# Reading the Tyr108 face of a Peregrinibacteria four-helix bundle

The binder covers a helical surface where the target's first helix runs beside its C-terminal helix, a patch that mixes charged and polar side chains with an exposed tyrosine and a few aliphatic groups. The target is a four-helix bundle protein, possibly one domain of a longer chain, from an unclassified Candidatus Peregrinibacteria organism. The binder is a 63-residue minibinder.

Target sequence: MQLRPYQKLIAWKEAHALTLVIYRITAKFPDSERFGLISQMRRSGASAPTNIAEGNAKRSHRDRWCYFERASASLEELHYECLLSLDLGYLSPQEFEDCNSRIQRTSYLLTKLLASLK

Starting binder: SLLFGIEEADFDKAVADAKGDKDKVAAGIRAAVEKQKKLDPNGFTITDKQLDDLIEFAKKLLQ

Co-folded model of the target and the binder:
Amino acid sequence: MQLRPYQKLIAWKEAHALTLVIYRITAKFPDSERFGLISQMRRSGASAPTNIAEGNAKRSHRDRWCYFERASASLEELHYECLLSLDLGYLSPQEFEDCNSRIQRTSYLLTKLLASLK
Amino acid sequence: SLLFGIEEADFDKAVADAKGDKDKVAAGIRAAVEKQKKLDPNGFTITDKQLDDLIEFAKKLLQ
């Protein structure tokens, strides 16, 4: 199978891998969080690679910039949701650290994508 | 900072200066960590796992 253009971006690969981790770790959250943190974290997590893919398909630098900024903002929301999950006891320190590291790498790569649009 | 408190400019310099050499990028990242430890000895911390993850990420960018 041939890859779509967005699949060649390191930023997308990191964001997609992070999304898979979020789905795995939130599967163990209490059912009382189904429409709370489970739903919110999966939405924030999946929003990052989705916005990278959409931004990569845009032709104008302005549209590309907007989508990459949305991806970056989703990662900030996800970071808070991960921190809250840690403090509530839903995540182990090891799980939180893995998510935090992945968020930081993906956010850095988004900074580079945004800089490339100057 | 998005890189465990390492300045983006220091991380970027370590990657660029390595010119594709994986051992050189690892040394550059370790130097950036030592610089940050000197700048903020009471507030800056990085675990061995975090450092290893940062180095592996930097190696990925050498392409």

All structures and binding outcomes here are computed, and none has been checked by experiment. Each mutant is made from, and compared with, the best design so far, called the parent sequence. Edited residues always belong to the binder.

## Helices 1 and 3 around the target's Tyr108

The first mutant changes Glu8 to Leu and Phe57 to Glu. In helix 1, Glu8 lies against the target's Tyr108 and forms a salt bridge with Lys112. In helix 3, Phe57 rests on the target's Arg105, Tyr108 and Leu109. If we introduce both edits, the prediction is much looser binding. No reliable placement of the binder emerges. A carboxylate is probably a poor substitute for a ring on this largely nonpolar patch, though the two edits cannot be separated.

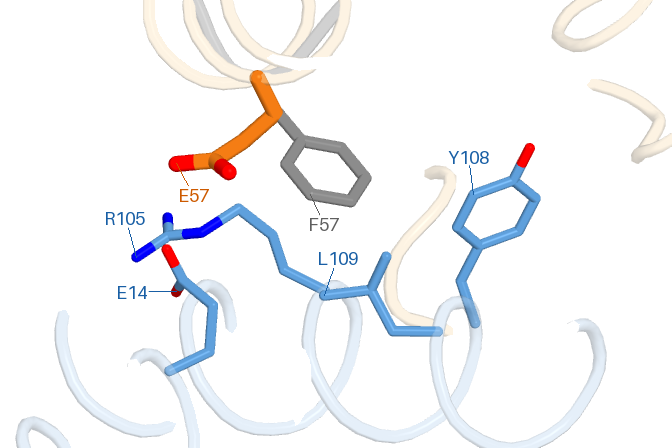
Phe57 to Glu, overlaid on the parent's pose near the target's Arg105, Tyr108 and Leu109, with the old side chain gray, the new one orange and target residues blue. The close-ups each come from a single predicted structure, whose polar contacts are dashed; a bond that most other predictions lack is treated as absent in the text.

Next come Gln50 to Arg, Phe57 to Glu and Leu61 to Ile. Gln50 hydrogen-bonds to the target's Glu97, while Leu61 joins Phe57 against Tyr108. After these edits, the predicted affinity is far lower, and the complex again has no dependable geometry. Glu57 is the common suspect in both mutants, although Arg50 and the β-branched Ile61 may contribute.

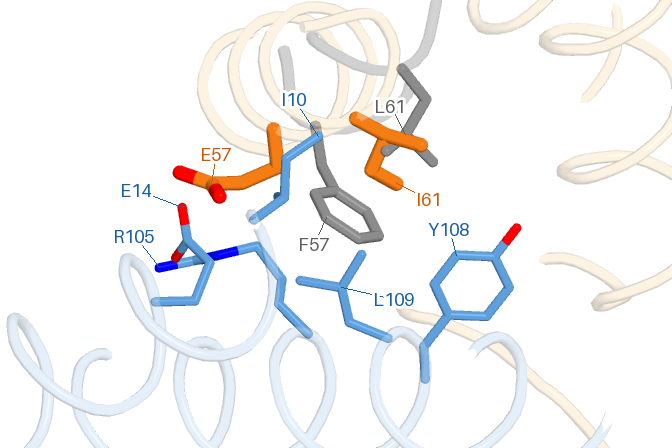
Phe57 to Glu and Leu61 to Ile beside the target's Ile10, Arg105, Tyr108 and Leu109.

A single change is made to the binder: Glu8 to Met, replacing the acid that touches the target's Tyr108 and pairs with Lys112. The predicted outcome is a large improvement, and this becomes the parent sequence. Met8 gives up the salt bridge but lies against both Tyr108 and Thr111. The binder's N-terminal loop adjusts too: Phe4 reaches the target's Arg105, Leu3 trades a backbone hydrogen bond to Gln104 for packing against it, and Leu2 leaves Ser107. A flexible nonpolar chain covering the tyrosine and threonine is plausibly worth more than an exposed ion pair, which competes with water.

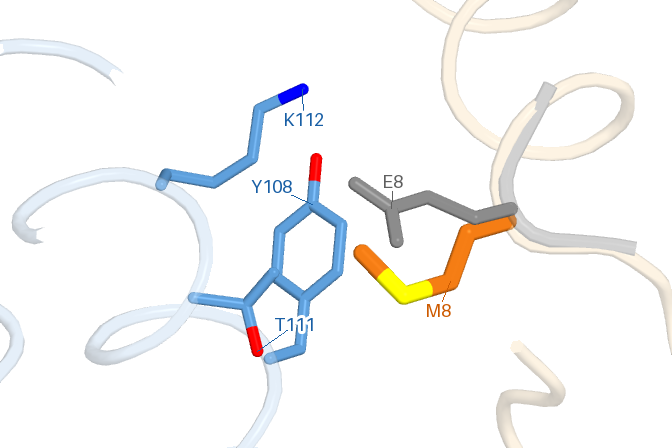
Glu8 to Met next to the target's Tyr108, Thr111 and Lys112.

## The binder's phenylalanines and their neighbours

The following mutant takes Phe4 to Met and Phe11 to Arg. Phe4, in the loop, covers the target's Ser101, Gln104 and Arg105 and makes a backbone hydrogen bond to Gln104. Phe11, in helix 1, touches Tyr108. The complex bearing these edits is predicted to be much looser than with the parent sequence, and its arrangement is uncertain. Either lost ring could matter, and Arg11 would also bring positive charge toward a face already carrying Arg105 and Lys112.

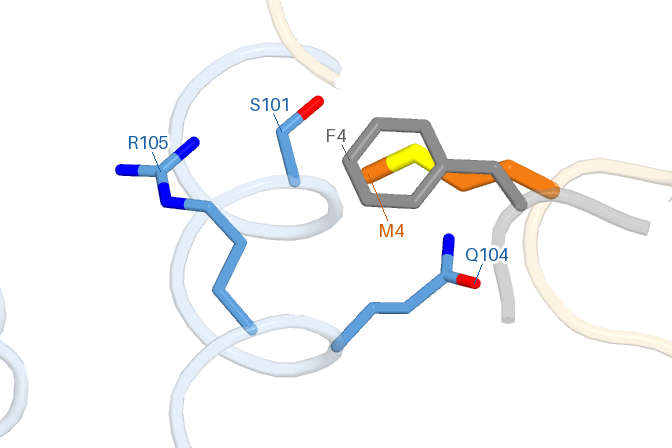
Phe4 to Met, overlaid on the parent's pose near the target's Ser101, Gln104 and Arg105.

In helix 3, the edits are Asp53 to Glu, Phe57 to Tyr and Leu61 to Pro. Asp53 only grazes the target's Ser101 and Arg105, while the other two sit against Tyr108. With this set, the binder is expected to bind far worse and finds no settled position. Proline probably disrupts the end of the helix, so this says little about tyrosine alone at position 57.

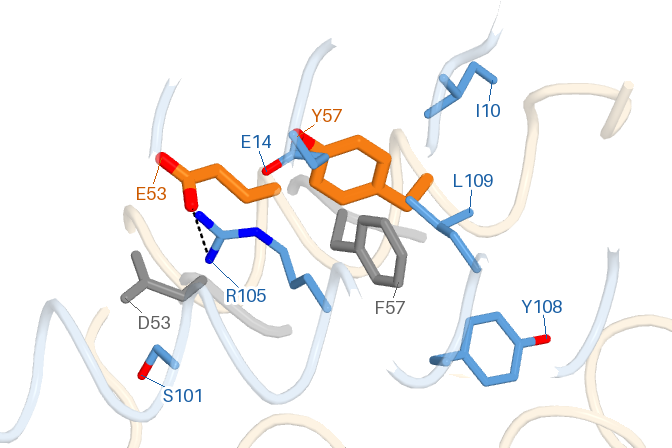
Phe57 to Tyr and Asp53 to Glu near the target's Ser101, Arg105, Tyr108 and Leu109.

Another mutant changes Phe4 to Val and Phe11 to Leu, replacing the rings on the target's Gln104 region and Tyr108, respectively. If we introduce these, we see much looser computed binding. Val4 keeps the backbone hydrogen bond but none of the packing, while Leu11 still touches Tyr108. The binder's Leu3 loses Gln104, Gln50 loses its hydrogen bond to Glu97, and Phe57 gains contact with the target's Glu14. Valine appears too short to cover the surface, though Leu11 may share the cost.

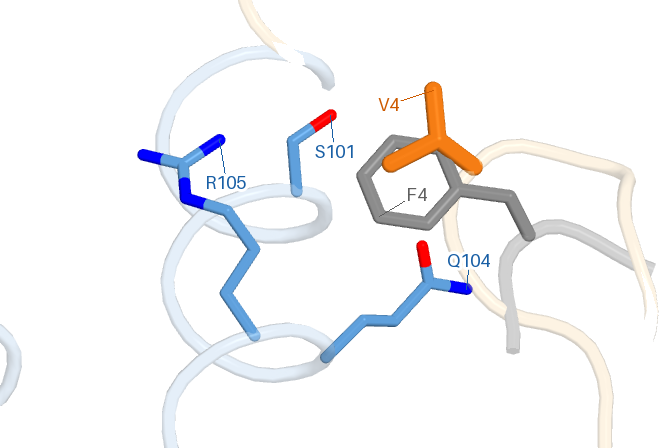
Phe4 to Val beside the target's Ser101, Gln104 and Arg105.

## The N-terminal loop and the Arg105 region

Leu3, which lies against the target's Gln104 and Tyr108, is next changed alone, Leu3 to Tyr. After this edit, the modelled affinity is lower. Tyr3 keeps Tyr108, reaches Ser107 and hydrogen-bonds to Thr111, but leaves Gln104. The neighbouring Phe4 shifts off the target's Ser101 and onto Tyr108. The larger ring seems to pull the loop out of its preferred seat, and the added hydrogen bond does not compensate.

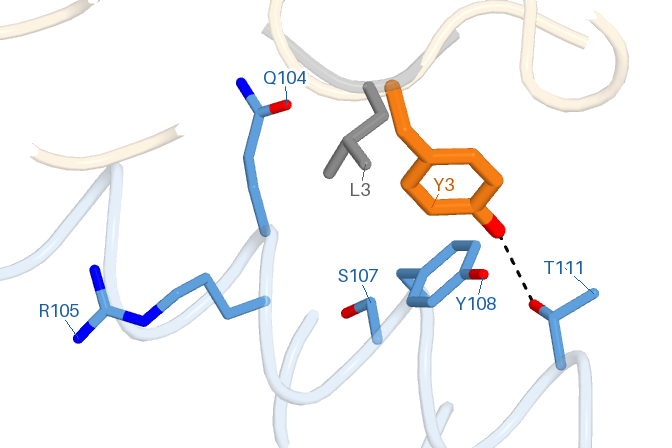
Leu3 to Tyr among the target's Gln104, Ser107, Tyr108 and Thr111.

The binder then receives Leu3 to Phe, Phe4 to Leu and Phe11 to Ile. The original loop pair spans the target's Ser101, Gln104, Arg105 and Tyr108, and Phe11 meets Tyr108. The predicted outcome is a steep decline. Phe3 now touches Gln104 and Arg105 and misses Tyr108, Leu4 retains only Gln104, and Ile11 stays on Tyr108. Moving the ring along by one residue apparently fails to reproduce the fit, although the smaller Ile11 could also be responsible.

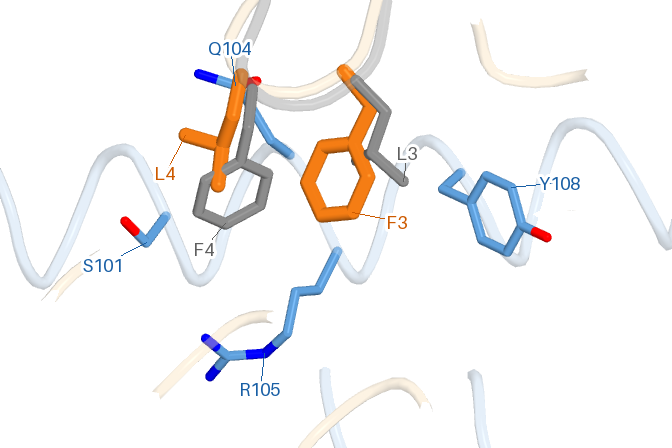
Phe4 to Leu and Leu3 to Phe near the target's Ser101, Gln104, Arg105 and Tyr108.

Phe57 to Met alters only the side chain resting on the target's Arg105, Tyr108 and Leu109. The resulting complex is predicted to be far looser than with the parent sequence, with no trustworthy docking arrangement. Methionine is nonpolar and similar in size, so hydrophobicity alone seems insufficient. The site probably wants a flat, rigid ring that can lie against both arginine and tyrosine.

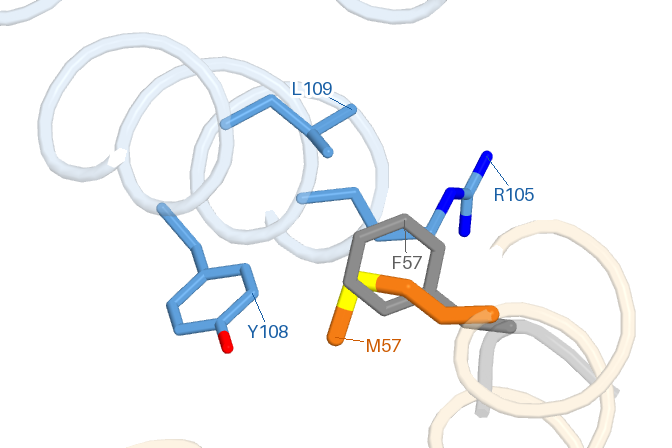
Phe57 to Met, overlaid on the parent's pose near the target's Arg105, Tyr108 and Leu109.

Now Phe4 to His is paired with Lys49 to Arg. Phe4 covers the target's Ser101, Gln104 and Arg105, whereas Lys49 in helix 3 has no lasting contact. With this pair, the binder is predicted to bind better, and both edits enter the parent sequence. His4 loses Arg105 but keeps Ser101, Gln104 and the backbone bond, and adds a further hydrogen bond to Gln104. Arg49 just brushes the target's Gln94. The binder's Ser1 gains a backbone bond to Gln104, and Leu2 settles on Ser107 and Tyr108, while Leu3 leaves Gln104. A polar ring plausibly suits these polar neighbours, but neither edit is tested alone.

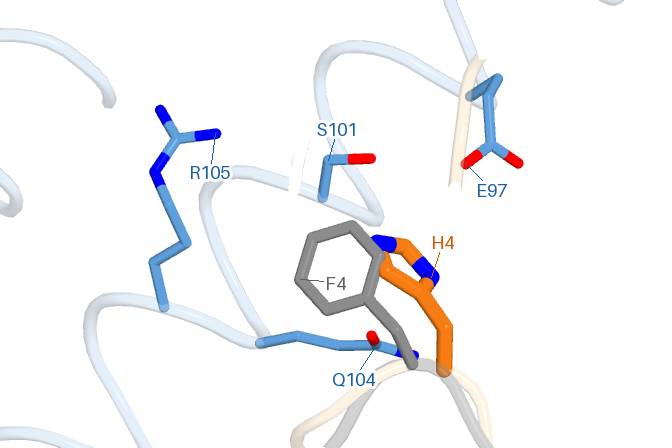
Phe4 to His beside the target's Glu97, Ser101, Gln104 and Arg105.

## The loop and the charged rim at Glu14 and Lys112

The next edits are His4 to Gly, Leu39 to Asp and Lys60 to Glu. His4 engages the target's Ser101 and Gln104, Leu39 in helix 2 makes no steady target contact, and Lys60 in helix 3 forms a salt bridge with Glu14. If we introduce all three, much looser binding is predicted. Gly4 retains only the backbone bond, and the binder's Ser1 and Leu2 let go, although Leu3 regains Gln104 and Phe57 reaches Glu14. Glu60 touches the target's Ile10 but sits close to the like-charged Glu14. Lost packing and repulsion are both plausible causes, and Asp39, still away from the target, might unsettle the fold.

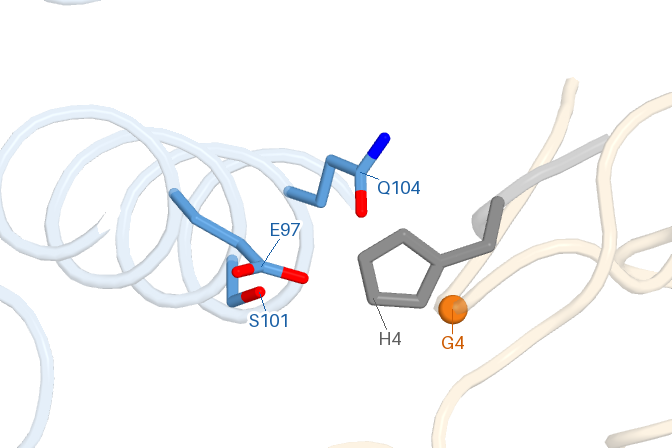
His4 to Gly near the target's Glu97, Ser101 and Gln104.

Another set is Leu3 to Ile, Asp12 to Ala and Leu61 to Val. Leu3 touches the target's Tyr108, Asp12 in helix 1 hydrogen-bonds to Tyr108 and pairs with Lys112, and Leu61 now only skims Ile10, Tyr108 and Leu109. After these edits, the computed affinity is much lower and the binder cannot be placed with confidence. Alanine can make neither of Asp12's polar interactions, a likely cost alongside the reshaped leucine sites.

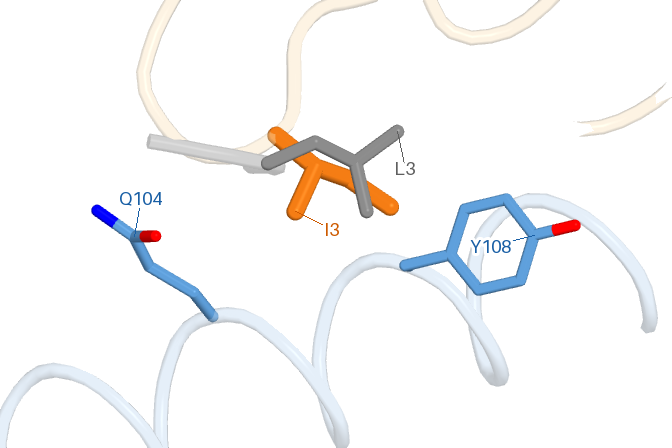
Leu3 to Ile, overlaid on the parent's pose near the target's Gln104 and Tyr108.

Leu3 to Phe, Phe11 to Val and Asp12 to Met all alter residues touching the target's Tyr108, and Asp12 also holds Lys112. The predicted outcome is a large decline, with no well-defined complex. Changing this much of the tyrosine's surroundings probably undoes their fit, but no single edit can be blamed.

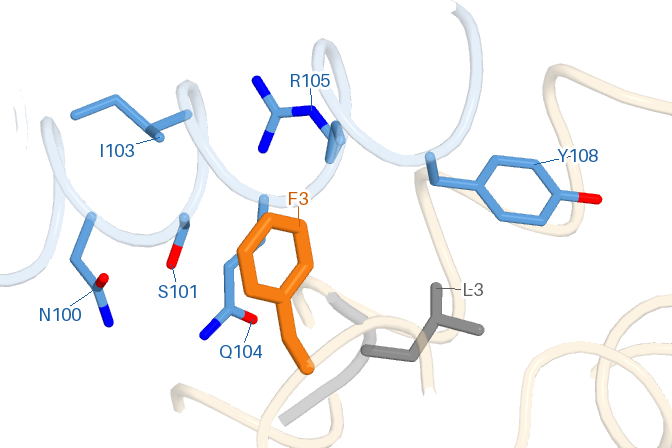
Leu3 to Phe, overlaid on the parent's pose near the target's Gln104, Arg105 and Tyr108.

The following mutant carries Leu2 to Lys, His4 to Phe and Ala9 to Ser. Leu2 lies on the target's Ser107 and Tyr108, His4 engages Ser101 and Gln104, and Ala9 in helix 1 has no persistent contact. This complex is predicted to be tighter than with the parent sequence, and all three edits are carried forward. Lys2 and Ser9 make no steady contact, while Phe4 recovers Arg105. The binder's Leu3 returns to Gln104 and Leu61 to Tyr108, and Ser1 loses its backbone bond. Since mutants have now gained with each direction of the Phe and His exchange, the accompanying edits probably matter, and the contacts do not settle how.

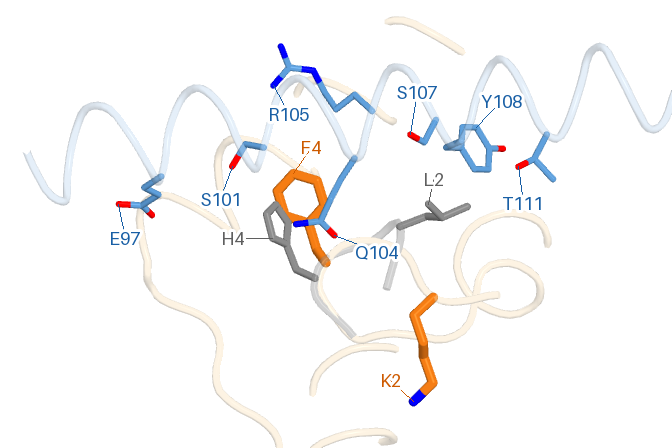
His4 to Phe and Leu2 to Lys near the target's Ser101, Gln104, Arg105, Ser107 and Tyr108.

## Contacts across the helical face

Met8 to Glu, Asp52 to Glu and Lys60 to Glu come together. Met8 covers the target's Tyr108 and Thr111, Asp52 in helix 3 has no stable contact, and Lys60 pairs with Glu14. With these edits, the binder is expected to bind far worse. It adopts a different pose, in which Glu8 touches Tyr108 and makes a backbone hydrogen bond to it, Glu60 grazes the target's Leu9, and Glu52 stays clear. Reversing the favourable Met8 edit and losing the Glu14 salt bridge probably both contribute.

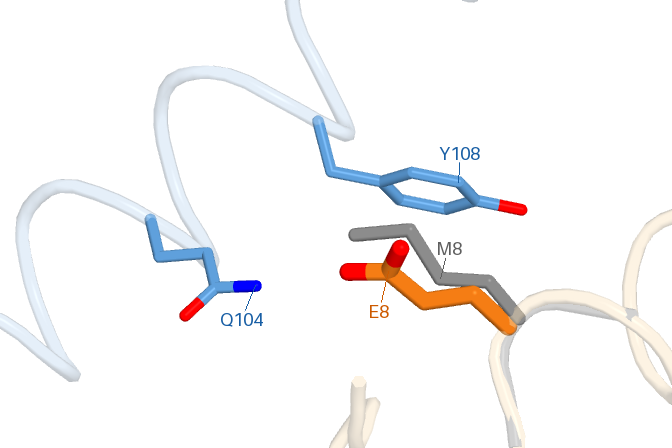
Met8 to Glu near the target's Gln104 and Tyr108, with the parent binder overlaid on the new pose.

Next are Leu3 to Gln, Phe4 to His and Gln50 to Glu. The loop residues cover the target's surface from Ser101 to Tyr108, and Gln50 rests against Glu97. If we introduce these edits, the prediction is much looser binding, without a convincing pose. His4 has been accommodated before, so suspicion falls more on the polar Gln3 and on placing Glu50 beside another acid.

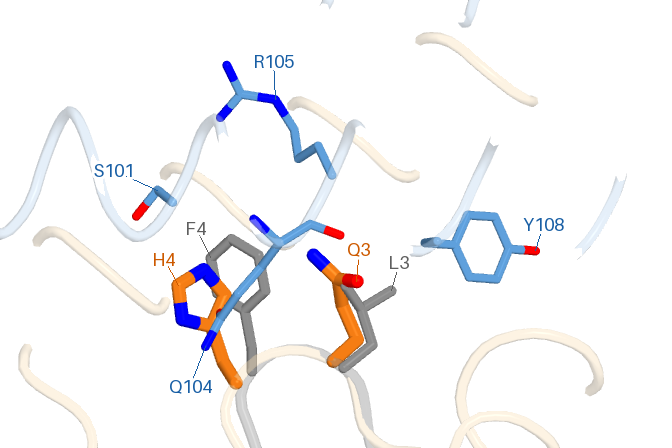
Phe4 to His and Leu3 to Gln near the target's Ser101, Gln104, Arg105 and Tyr108.

Phe57 to Gly and Lys60 to Tyr replace the ring on the target's Arg105, Tyr108 and Leu109 and the charge paired with Glu14. After these edits, the predicted affinity is far lower and the binding geometry is unresolved. Glycine offers no side chain and tends to weaken helices, and tyrosine cannot form the salt bridge, so both probably cost something.

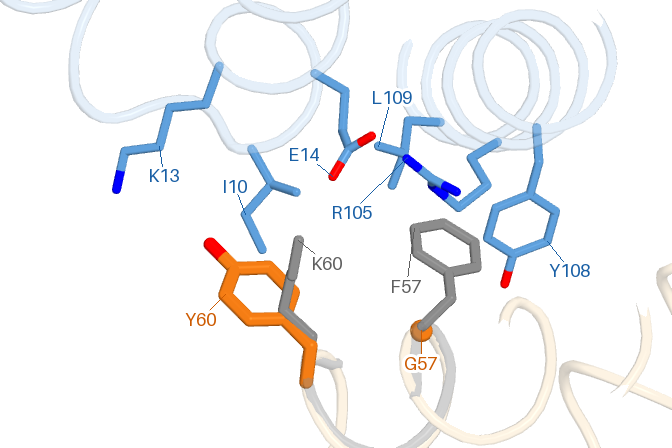
Lys60 to Tyr and Phe57 to Gly, overlaid on the parent's pose near the target's Glu14, Arg105, Tyr108 and Leu109.

## What this surface asks of a binder

The best design carries Leu2 to Lys, Glu8 to Met, Ala9 to Ser and Lys49 to Arg, with Phe4 restored. It is predicted to bind far better than the starting binder, through a confidently modelled interface.

Final binder: SKLFGIEMSDFDKAVADAKGDKDKVAAGIRAAVEKQKKLDPNGFTITDRQLDDLIEFAKKLLQ

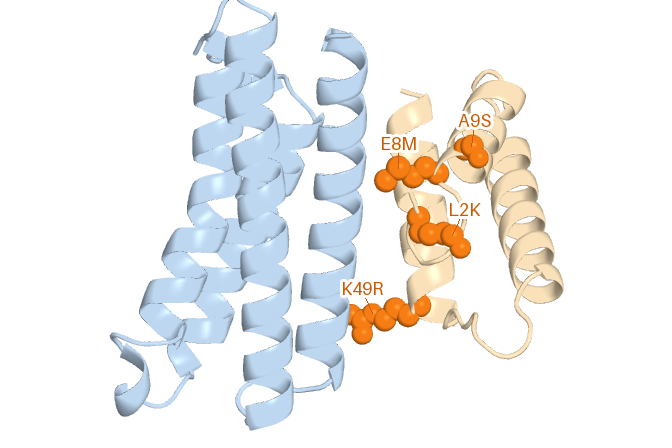
The whole final complex, with the target pale blue, the binder pale orange and side chains that differ from the start shown as orange spheres.

The predictions favor surrounding the target's Tyr108 with nonpolar side chains, here the binder's Leu3, Met8, Phe11, Phe57 and Leu61. Single edits give the clearest guidance: Met over Glu at position 8, Phe over Met at 57, and Leu over Tyr at 3. Position 4 appears to want a ring, Phe or His, against the target's Ser101 and Gln104, with its backbone bonded to Gln104. That preference and those at 11 and 61 rest on combined edits and are less certain.

Around this centre, the favored design matches the target's charges. The binder's Asp12 pairs with Lys112 and hydrogen-bonds to Tyr108, Asp53 pairs with Arg105, and Lys60 with Glu14. Its neutral Thr47 and Gln50 meet the target's Glu97, by a hydrogen bond and by packing, respectively.

The predictions argue against replacing Phe57, shrinking positions 4 and 11, stripping the acid from position 12, putting proline in helix 3, or setting acids opposite the target's Glu14 and Glu97. They also caution against judging an edit by its polar bonds alone, since Met8 gains while giving up a salt bridge and Tyr3 loses while adding a hydrogen bond.